The target is a STAS domain-containing protein from Vibrio: MRESIAISQLKHALVASIQADLSAGILADFCHELLSQLAENYIHGVLIDMAGVKTLDRQDIEALIQISLHVQVMGRQCIFVGFRPGIVMGLMNLGVDTSALCCAADLEQGLVLLRESQERRDG

The starting binder is an antibody Fv: VH: QVQLVQSGAEVKKPGASVKVSCKASGYTFTKYAINWMRQAPGQGLEWMGWIGAGDGSTKYADKFQGRVTFTLDTSISTAYMELSRLRSDDTAVYYCARDLFDEDDFDYWGQGTLVTVSS VL: DVVMTQSPLSLPVTLGQPASISCRSSQSVSPSLSSLFLHWYLQKPGQSPQLLIYKLSKRASGVPDRFSGSGSGTDFTLKISRVEAEDVGVYYCMQAFGEPYTFGQGTKLEIK

Backbone model:
Amino acid sequence: MRESIAISQLKHALVASIQADLSAGILADFCHELLSQLAENYIHGVLIDMAGVKTLDRQDIEALIQISLHVQVMGRQCIFVGFRPGIVMGLMNLGVDTSALCCAADLEQGLVLLRESQERRDG
Amino acid sequence: QVQLVQSGAEVKKPGASVKVSCKASGYTFTKYAINWMRQAPGQGLEWMGWIGAGDGSTKYADKFQGRVTFTLDTSISTAYMELSRLRSDDTAVYYCARDLFDEDDFDYWGQGTLVTVSS
Amino acid sequence: DVVMTQSPLSLPVTLGQPASISCRSSQSVSPSLSSLFLHWYLQKPGQSPQLLIYKLSKRASGVPDRFSGSGSGTDFTLKISRVEAEDVGVYYCMQAFGEPYTFGQGTKLEIK
């Protein structure tokens, strides 16, 4: 198995689990696959699980932000979950503006957030 | 008290269809999904798919795609599973179970409906 | 499809002794997914399955604390610290990491 980002389908969400080092090629392949699955499914949002990410450079985070924007253009939420404290400190040291990111502490909280957003939209 | 009550046992010939009901009580039906499983005699459990009771959305396991249909009557809090073009290897106990929207743990199950397909 | 493989398939146990049931997934699973979407069911003789352990390690309502679940990656375990007569039945692990949801083959626990 060569896959570094696994996509799992839950009832109303896709969960992307990052399990290996990122690269421009890996992120491009991920974006293509993610958008293809969103086009085929009645999915309300995407959760990107960062818990396995130990290092993250500027190019990687900028690419992830662009992927998040593509998801949003398709009318779906994109939530990042489980950033490690070291990654959070690294992003602060790089001066990356993370205000564009929707984040939750972990996958369980991300799923709650997605459900709450859907309830507001429906009601 | 949460309860799922299924329709009674059925005997069918090959080629026929069967429709099993699952009546829910004791909770807000439209906030959950109903999953369907089956268990052939002496065998393990097999997931067939789900229907969202709130929006009627469905997912069918690929093995059953084209032969199974899930429907609802929300006015009586009831889900239905219809399996068509029955074969002898469709003989099984069929179960409904509920889960909450995004948790997918089946916390309450119906009592099961034996469907026997024989010539 | 993710295949869940249980071991052993038949588990005779003396009352009061511990029991351990293994469940292995055909794909490695992140801790985030397994901690939410790996569940165990018990089907007692002549009954419907019942939820036993959910979200990897949480006991369902009414389940005694002698039952515990754990695991990561591909390997998941259900343990019973002291087997009682009421524990007889078939135990199933289930993954809900992604559709289709799949069960292990079942482990039949019997008293010697």

Binder residues carry H: for the heavy chain or L: for the light, and are numbered sequentially along each chain. Unprefixed residues, such as H12 and L10, are the target's. All structures and binding effects here are computed, not measured.

The site combines strands and a loop around K11 with a helix bearing L107 through R115. Initially, K11 lies against H:A33 and H:W50 and forms salt bridges with H:D99 and H:D104, while R115 meets H:F101 and H:D102. CDR-L1 covers the nonpolar L10, L107 and L111, and L:K55 pairs with E108. Each variant is built on and compared with the best so far, called the working design.

L:S30, in CDR-L1, only grazes S17 and Q19. Does L:S30P improve predicted binding, or is it a liability?

Result: It is a large predicted liability and is dropped. The variant cannot be placed reliably on the target, so its contacts offer no explanation. Proline restricts the backbone and may distort the loop.

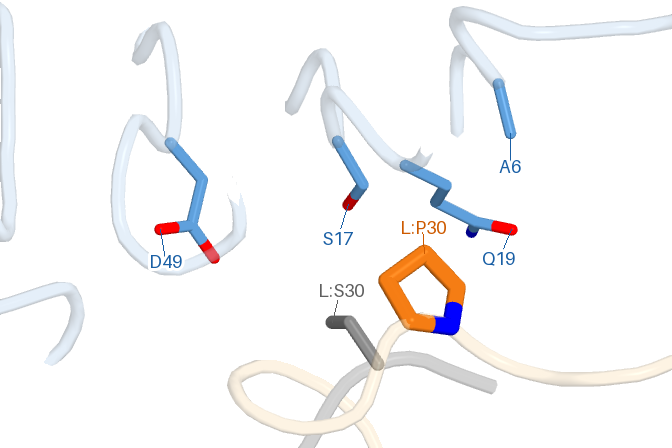
L:S30P is laid onto the earlier design's pose near A6, S17, Q19 and D49, with the old side chain gray, the new one orange and target residues blue. Only one of the repeated predictions is pictured each time, with dashes for its possible hydrogen bonds; the text follows the consensus of the predictions, so the two can differ.

H:A33, in CDR-H1, rests against K11. True or false: H:A33Y would boost predicted affinity?

Result: True, predicted affinity goes up, and the mutation enters the working design. Tyrosine keeps the K11 contact while packing against H12 and hydrogen-bonding to it. H:W50 and H:S57 also engage H12, and H:F101 reaches K11. The larger, polar ring probably fills space beside the target loop that alanine leaves empty.

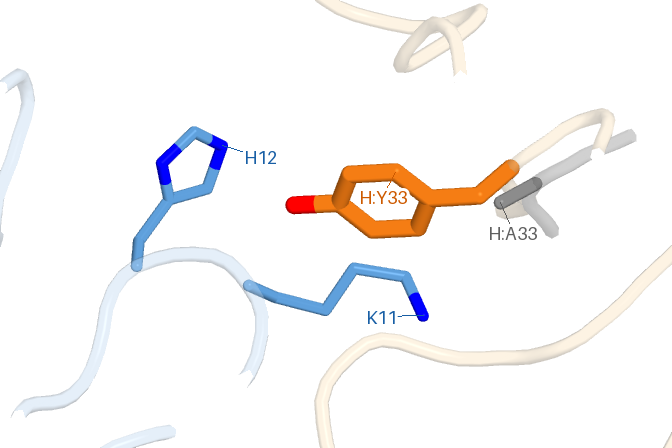
H:A33Y is shown with K11 and H12.

H:K59, in CDR-H2, skims Q9. L:E99, in CDR-L3, packs against Q9, pairs with it backbone to backbone, and hydrogen-bonds to the K11 backbone. What does H:K59H + L:E99Q do to affinity?

Result: Nothing meaningful; computed affinity holds steady, and neither mutation is kept. H:H59 remains marginal, while L:Q99 trades the glutamate's contacts for a hydrogen bond to the L10 backbone. L:L33 gains V15, but H:F101 loses K11 and L114, and H:D102 loses L111. These shifts may roughly cancel.

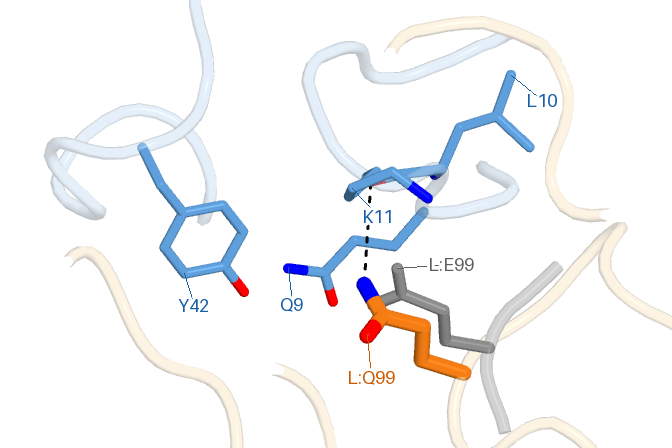
L:E99Q is shown with Q9, L10, K11 and Y42.

H:F101, in CDR-H3, spans loop and helix, touching K11, H12, L114 and R115. Any binding benefit from H:F101W?

Result: No predicted benefit and no harm, so phenylalanine stays. Tryptophan covers much the same surface, exchanging H12 for A13, while H:Y33 stops packing against H12. The bigger ring seems to fit without adding anything overall.

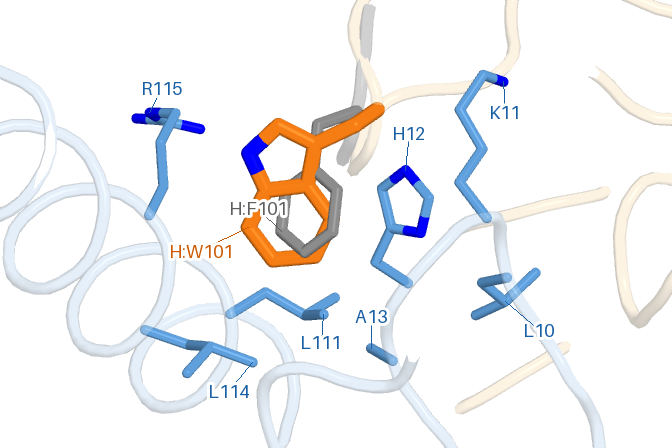
H:F101W is shown among target residues including K11, H12, A13, L114 and R115.

L:S30 lies at the fringe of S17, Q19 and D49, and L:G98, in CDR-L3, brushes S8, Q9 and L10. Where does L:S30P + L:G98D stand relative to the working design?

Result: Level with it in predicted binding, and the pair is not adopted. L:P30 packs against Q19, while L:D98 contacts S8 and hydrogen-bonds to the Q9 backbone. Since proline alone is costly in the starting design, aspartate may be offsetting a penalty.

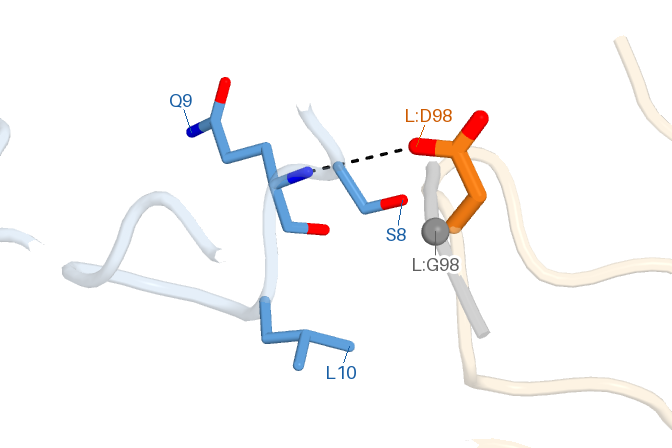
L:G98D, one mutation of the pair, is shown with S8, Q9 and L10.

H:K59 makes only glancing contact with Q9. How does H:K59Y affect recognition of the target?

Result: Modelled recognition looks essentially the same, and lysine stays. Tyrosine, like histidine before it, hardly reaches Q9, suggesting that this position is too peripheral for these substitutions to matter.

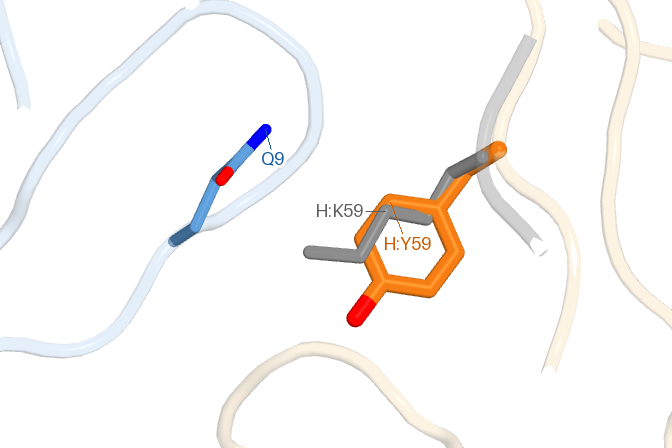
H:K59Y is shown with Q9.

L:G98 sits loosely beside S8, Q9 and L10. Does L:G98I improve binding, or is it a liability?

Result: It is a predicted liability and is set aside. Isoleucine merely grazes S8, and neighbouring L:E99 loses both its backbone pairing and its packing with Q9. A branched, nonpolar side chain offers the strand no hydrogen bond and probably disturbs the loop's fit against it.

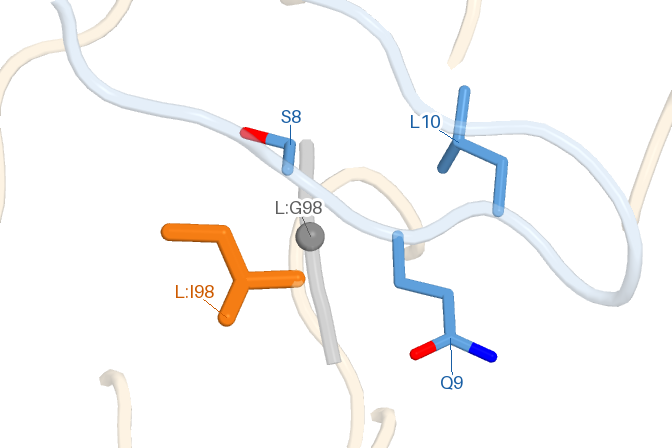
L:G98I is shown with S8, Q9 and L10.

H:F101 contacts K11, H12, L114 and R115, while L:L33, in CDR-L1, rests on L107. True or false: H:F101N + L:L33N would boost predicted affinity?

Result: False; predicted affinity goes down, and both original residues stay. H:N101 only skims K11 and R115, and L:N33 has no lasting target contact. L:S32 loses L107, L:F37 shifts from L111 to L107, and L:F97 picks up S8. Small polar side chains likely cover these surfaces poorly, though the cost cannot be assigned to either mutation alone.

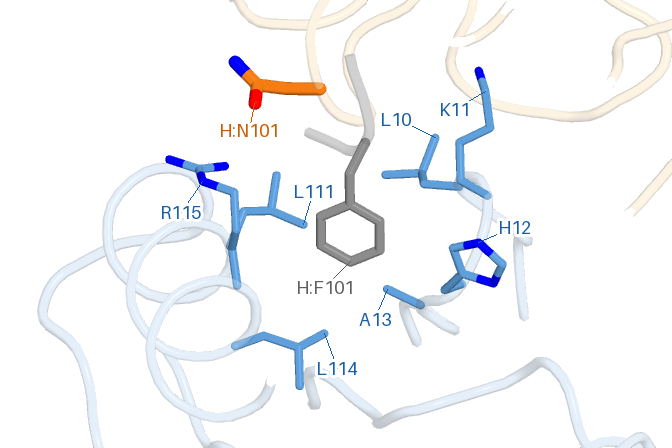
H:F101N is shown among target residues including K11, H12, L114 and R115.

L:G98 has no side chain to extend toward nearby S8, Q9 and L10. What does L:G98D alone do to affinity?

Result: It raises computed affinity and joins the working design. Aspartate again packs against S8 and hydrogen-bonds to the Q9 backbone. Unlike isoleucine, it can accept a hydrogen bond, which probably suits the exposed strand. This also supports the idea that L:S30P masks its benefit when they are combined.

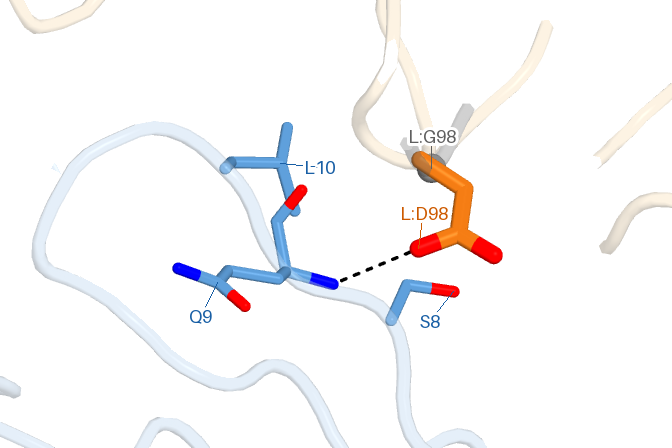
L:G98D is shown with S8, Q9 and L10.

H:G52, in CDR-H2, has no persistent target contact, while H:D104, in CDR-H3, forms a salt bridge with K11. Any binding benefit from H:G52E + H:D104T?

Result: Yes, a predicted benefit, and both are carried forward. H:E52 hydrogen-bonds to H12. H:T104 gives up the salt bridge and scarcely meets K11, but the H:L100 backbone now bonds to that lysine, and H:F101 adds A13 and L111. With H:D99 still pairing with K11, the second acid may be dispensable. Neither mutation is tested alone, so the gain belongs to the pair.

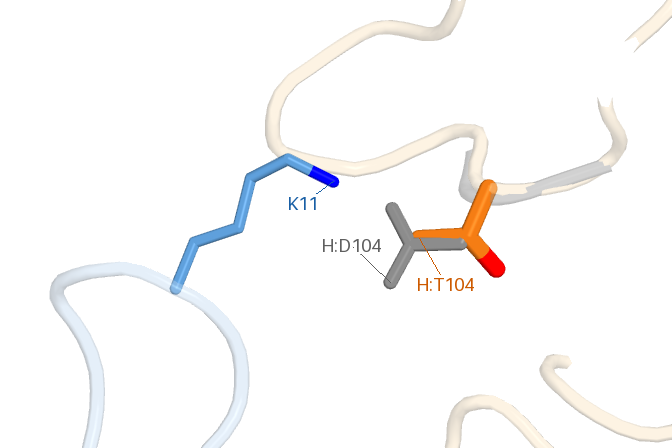
H:D104T is shown with K11.

In this working design, H:Y33 packs against K11. Where does the H:Y33D variant stand in binding the target?

Result: Behind the working design, by prediction, so tyrosine stays. Aspartate still touches K11 and even adds a salt bridge. However, H:F101 loses its packing with K11 and A13, and its backbone replaces that of H:L100 in bonding to K11. The aromatic ring probably supports the surrounding fit in a way that another charge pair cannot.

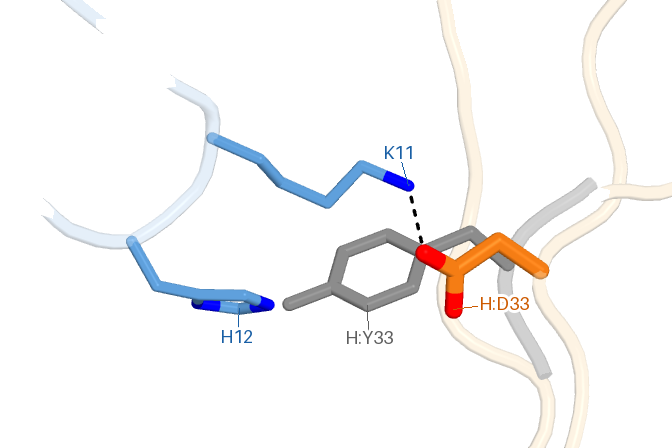
H:Y33D is shown with K11 and H12.

L:E99 hydrogen-bonds to the backbones of Q9 and K11. What effect does L:E99D have on recognition?

Result: Predicted recognition is essentially unchanged, and glutamate is retained. The shorter acid preserves both bonds and packs against Q9. H:W50 gains contact with H12 and H:S57 with Y42, without evident advantage. Either acid appears able to serve here.

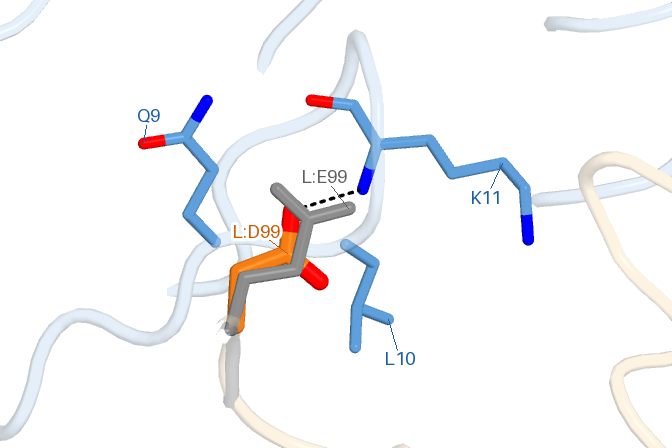
L:E99D is shown with Q9, L10 and K11.

H:S57, in CDR-H2, now only brushes H12, while L:L36, in CDR-L1, lies against L107 and E108. Does H:S57Q + L:L36F improve binding, or is it a liability?

Result: It is a large predicted liability, and both mutations are discarded. H:Q57 packs against H12 and Y42, H:W50 gains H12, and H:D102 gains L111. Yet L:F36 loses L107, the salt bridge from L:K55 to E108 breaks, and H:L100 loses its bond to K11. The rigid phenyl ring may unsettle the fit along the helix, although glutamine could also contribute.

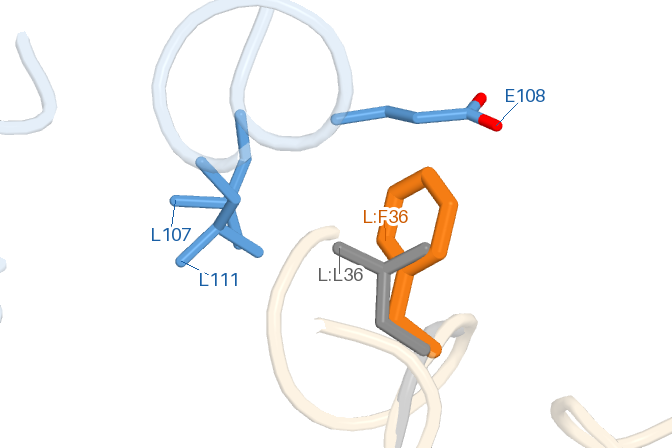
L:L36F is shown with L107, E108 and L111.

L:L33 makes a nonpolar contact with L107. True or false: L:L33I would boost predicted affinity?

Result: False; predicted affinity falls, and leucine stays. Isoleucine still meets L107. Packing is added elsewhere at H12, Y42 and Q9, while the bond from H:L100 to K11 disappears. The contacts do not clearly explain the decline, though branching nearer the backbone might alter the loop's shape.

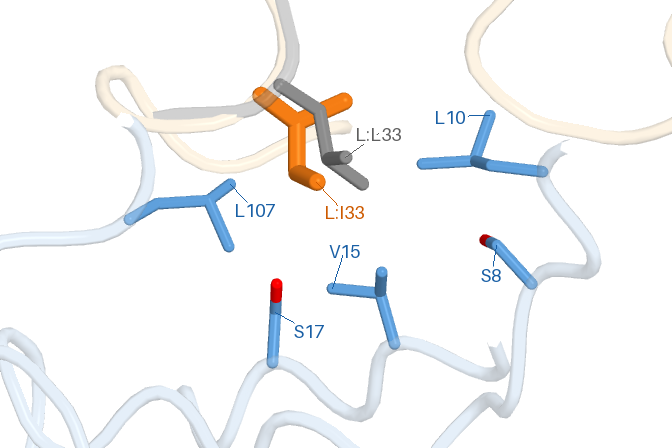
L:L33I is shown with S8, L10, V15, S17 and L107.

H:W50, in CDR-H2, lies against K11. What does H:W50Q do to affinity?

Result: It lowers computed affinity sharply and is not kept. Glutamine hardly touches K11, and H:F101 loses its packing with K11, A13 and L111. New hydrogen bonds to K11, from H:K59 and the backbones of H:F101 and H:E103, do not compensate. The broad indole likely forms a wall that holds the lysine's hydrocarbon stem in place.

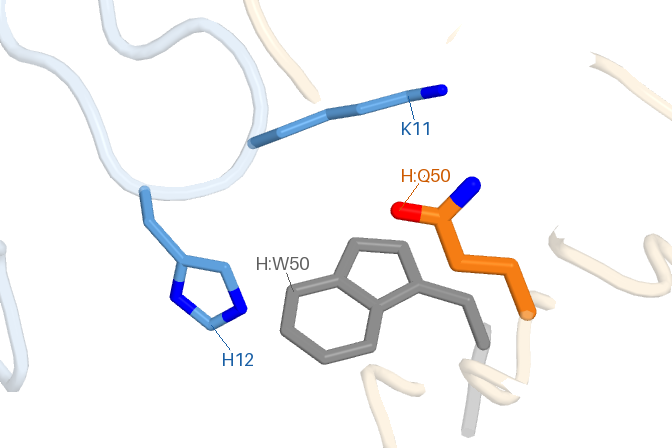
H:W50Q is shown with K11 and H12.

The best design of the series carries H:A33Y + H:G52E + H:D104T + L:G98D. It is predicted to bind far better than the start, with a confidently modelled interface. Its sequence is: VH: QVQLVQSGAEVKKPGASVKVSCKASGYTFTKYYINWMRQAPGQGLEWMGWIEAGDGSTKYADKFQGRVTFTLDTSISTAYMELSRLRSDDTAVYYCARDLFDETDFDYWGQGTLVTVSS VL: DVVMTQSPLSLPVTLGQPASISCRSSQSVSPSLSSLFLHWYLQKPGQSPQLLIYKLSKRASGVPDRFSGSGSGTDFTLKISRVEAEDVGVYYCMQAFDEPYTFGQGTKLEIK

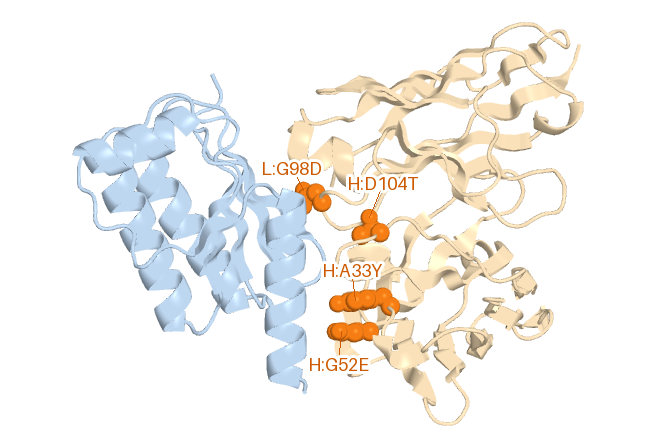
The whole final complex is shown with the target pale blue, the binder pale orange and the side chains that differ from the start as orange spheres.

The predictions favor a binder that surrounds K11 with aromatic side chains at H:33, H:50 and H:101, where phenylalanine and tryptophan both serve at the last position. A salt bridge from H:D99 and hydrogen bonds from L:Y101 and the H:L100 backbone complete that setting. H:E52, which bonds to H12, is favored together with H:T104.

Along the target strand, the preference is for hydrogen bonds to the backbone, with aspartate at L:98 and either acid at L:99. Along the helix, it is for leucines at L:33 and L:36 against L107, and L:F37 against L10 and L111, flanked by salt bridges from L:K55 to E108 and H:D102 to R115.

The predictions argue against trading the rings at H:33 or H:50 for smaller polar groups, even when new polar bonds appear. They also disfavor proline at L:30, isoleucine at L:33 or L:98, and the pairs H:F101N + L:L33N and H:S57Q + L:L36F.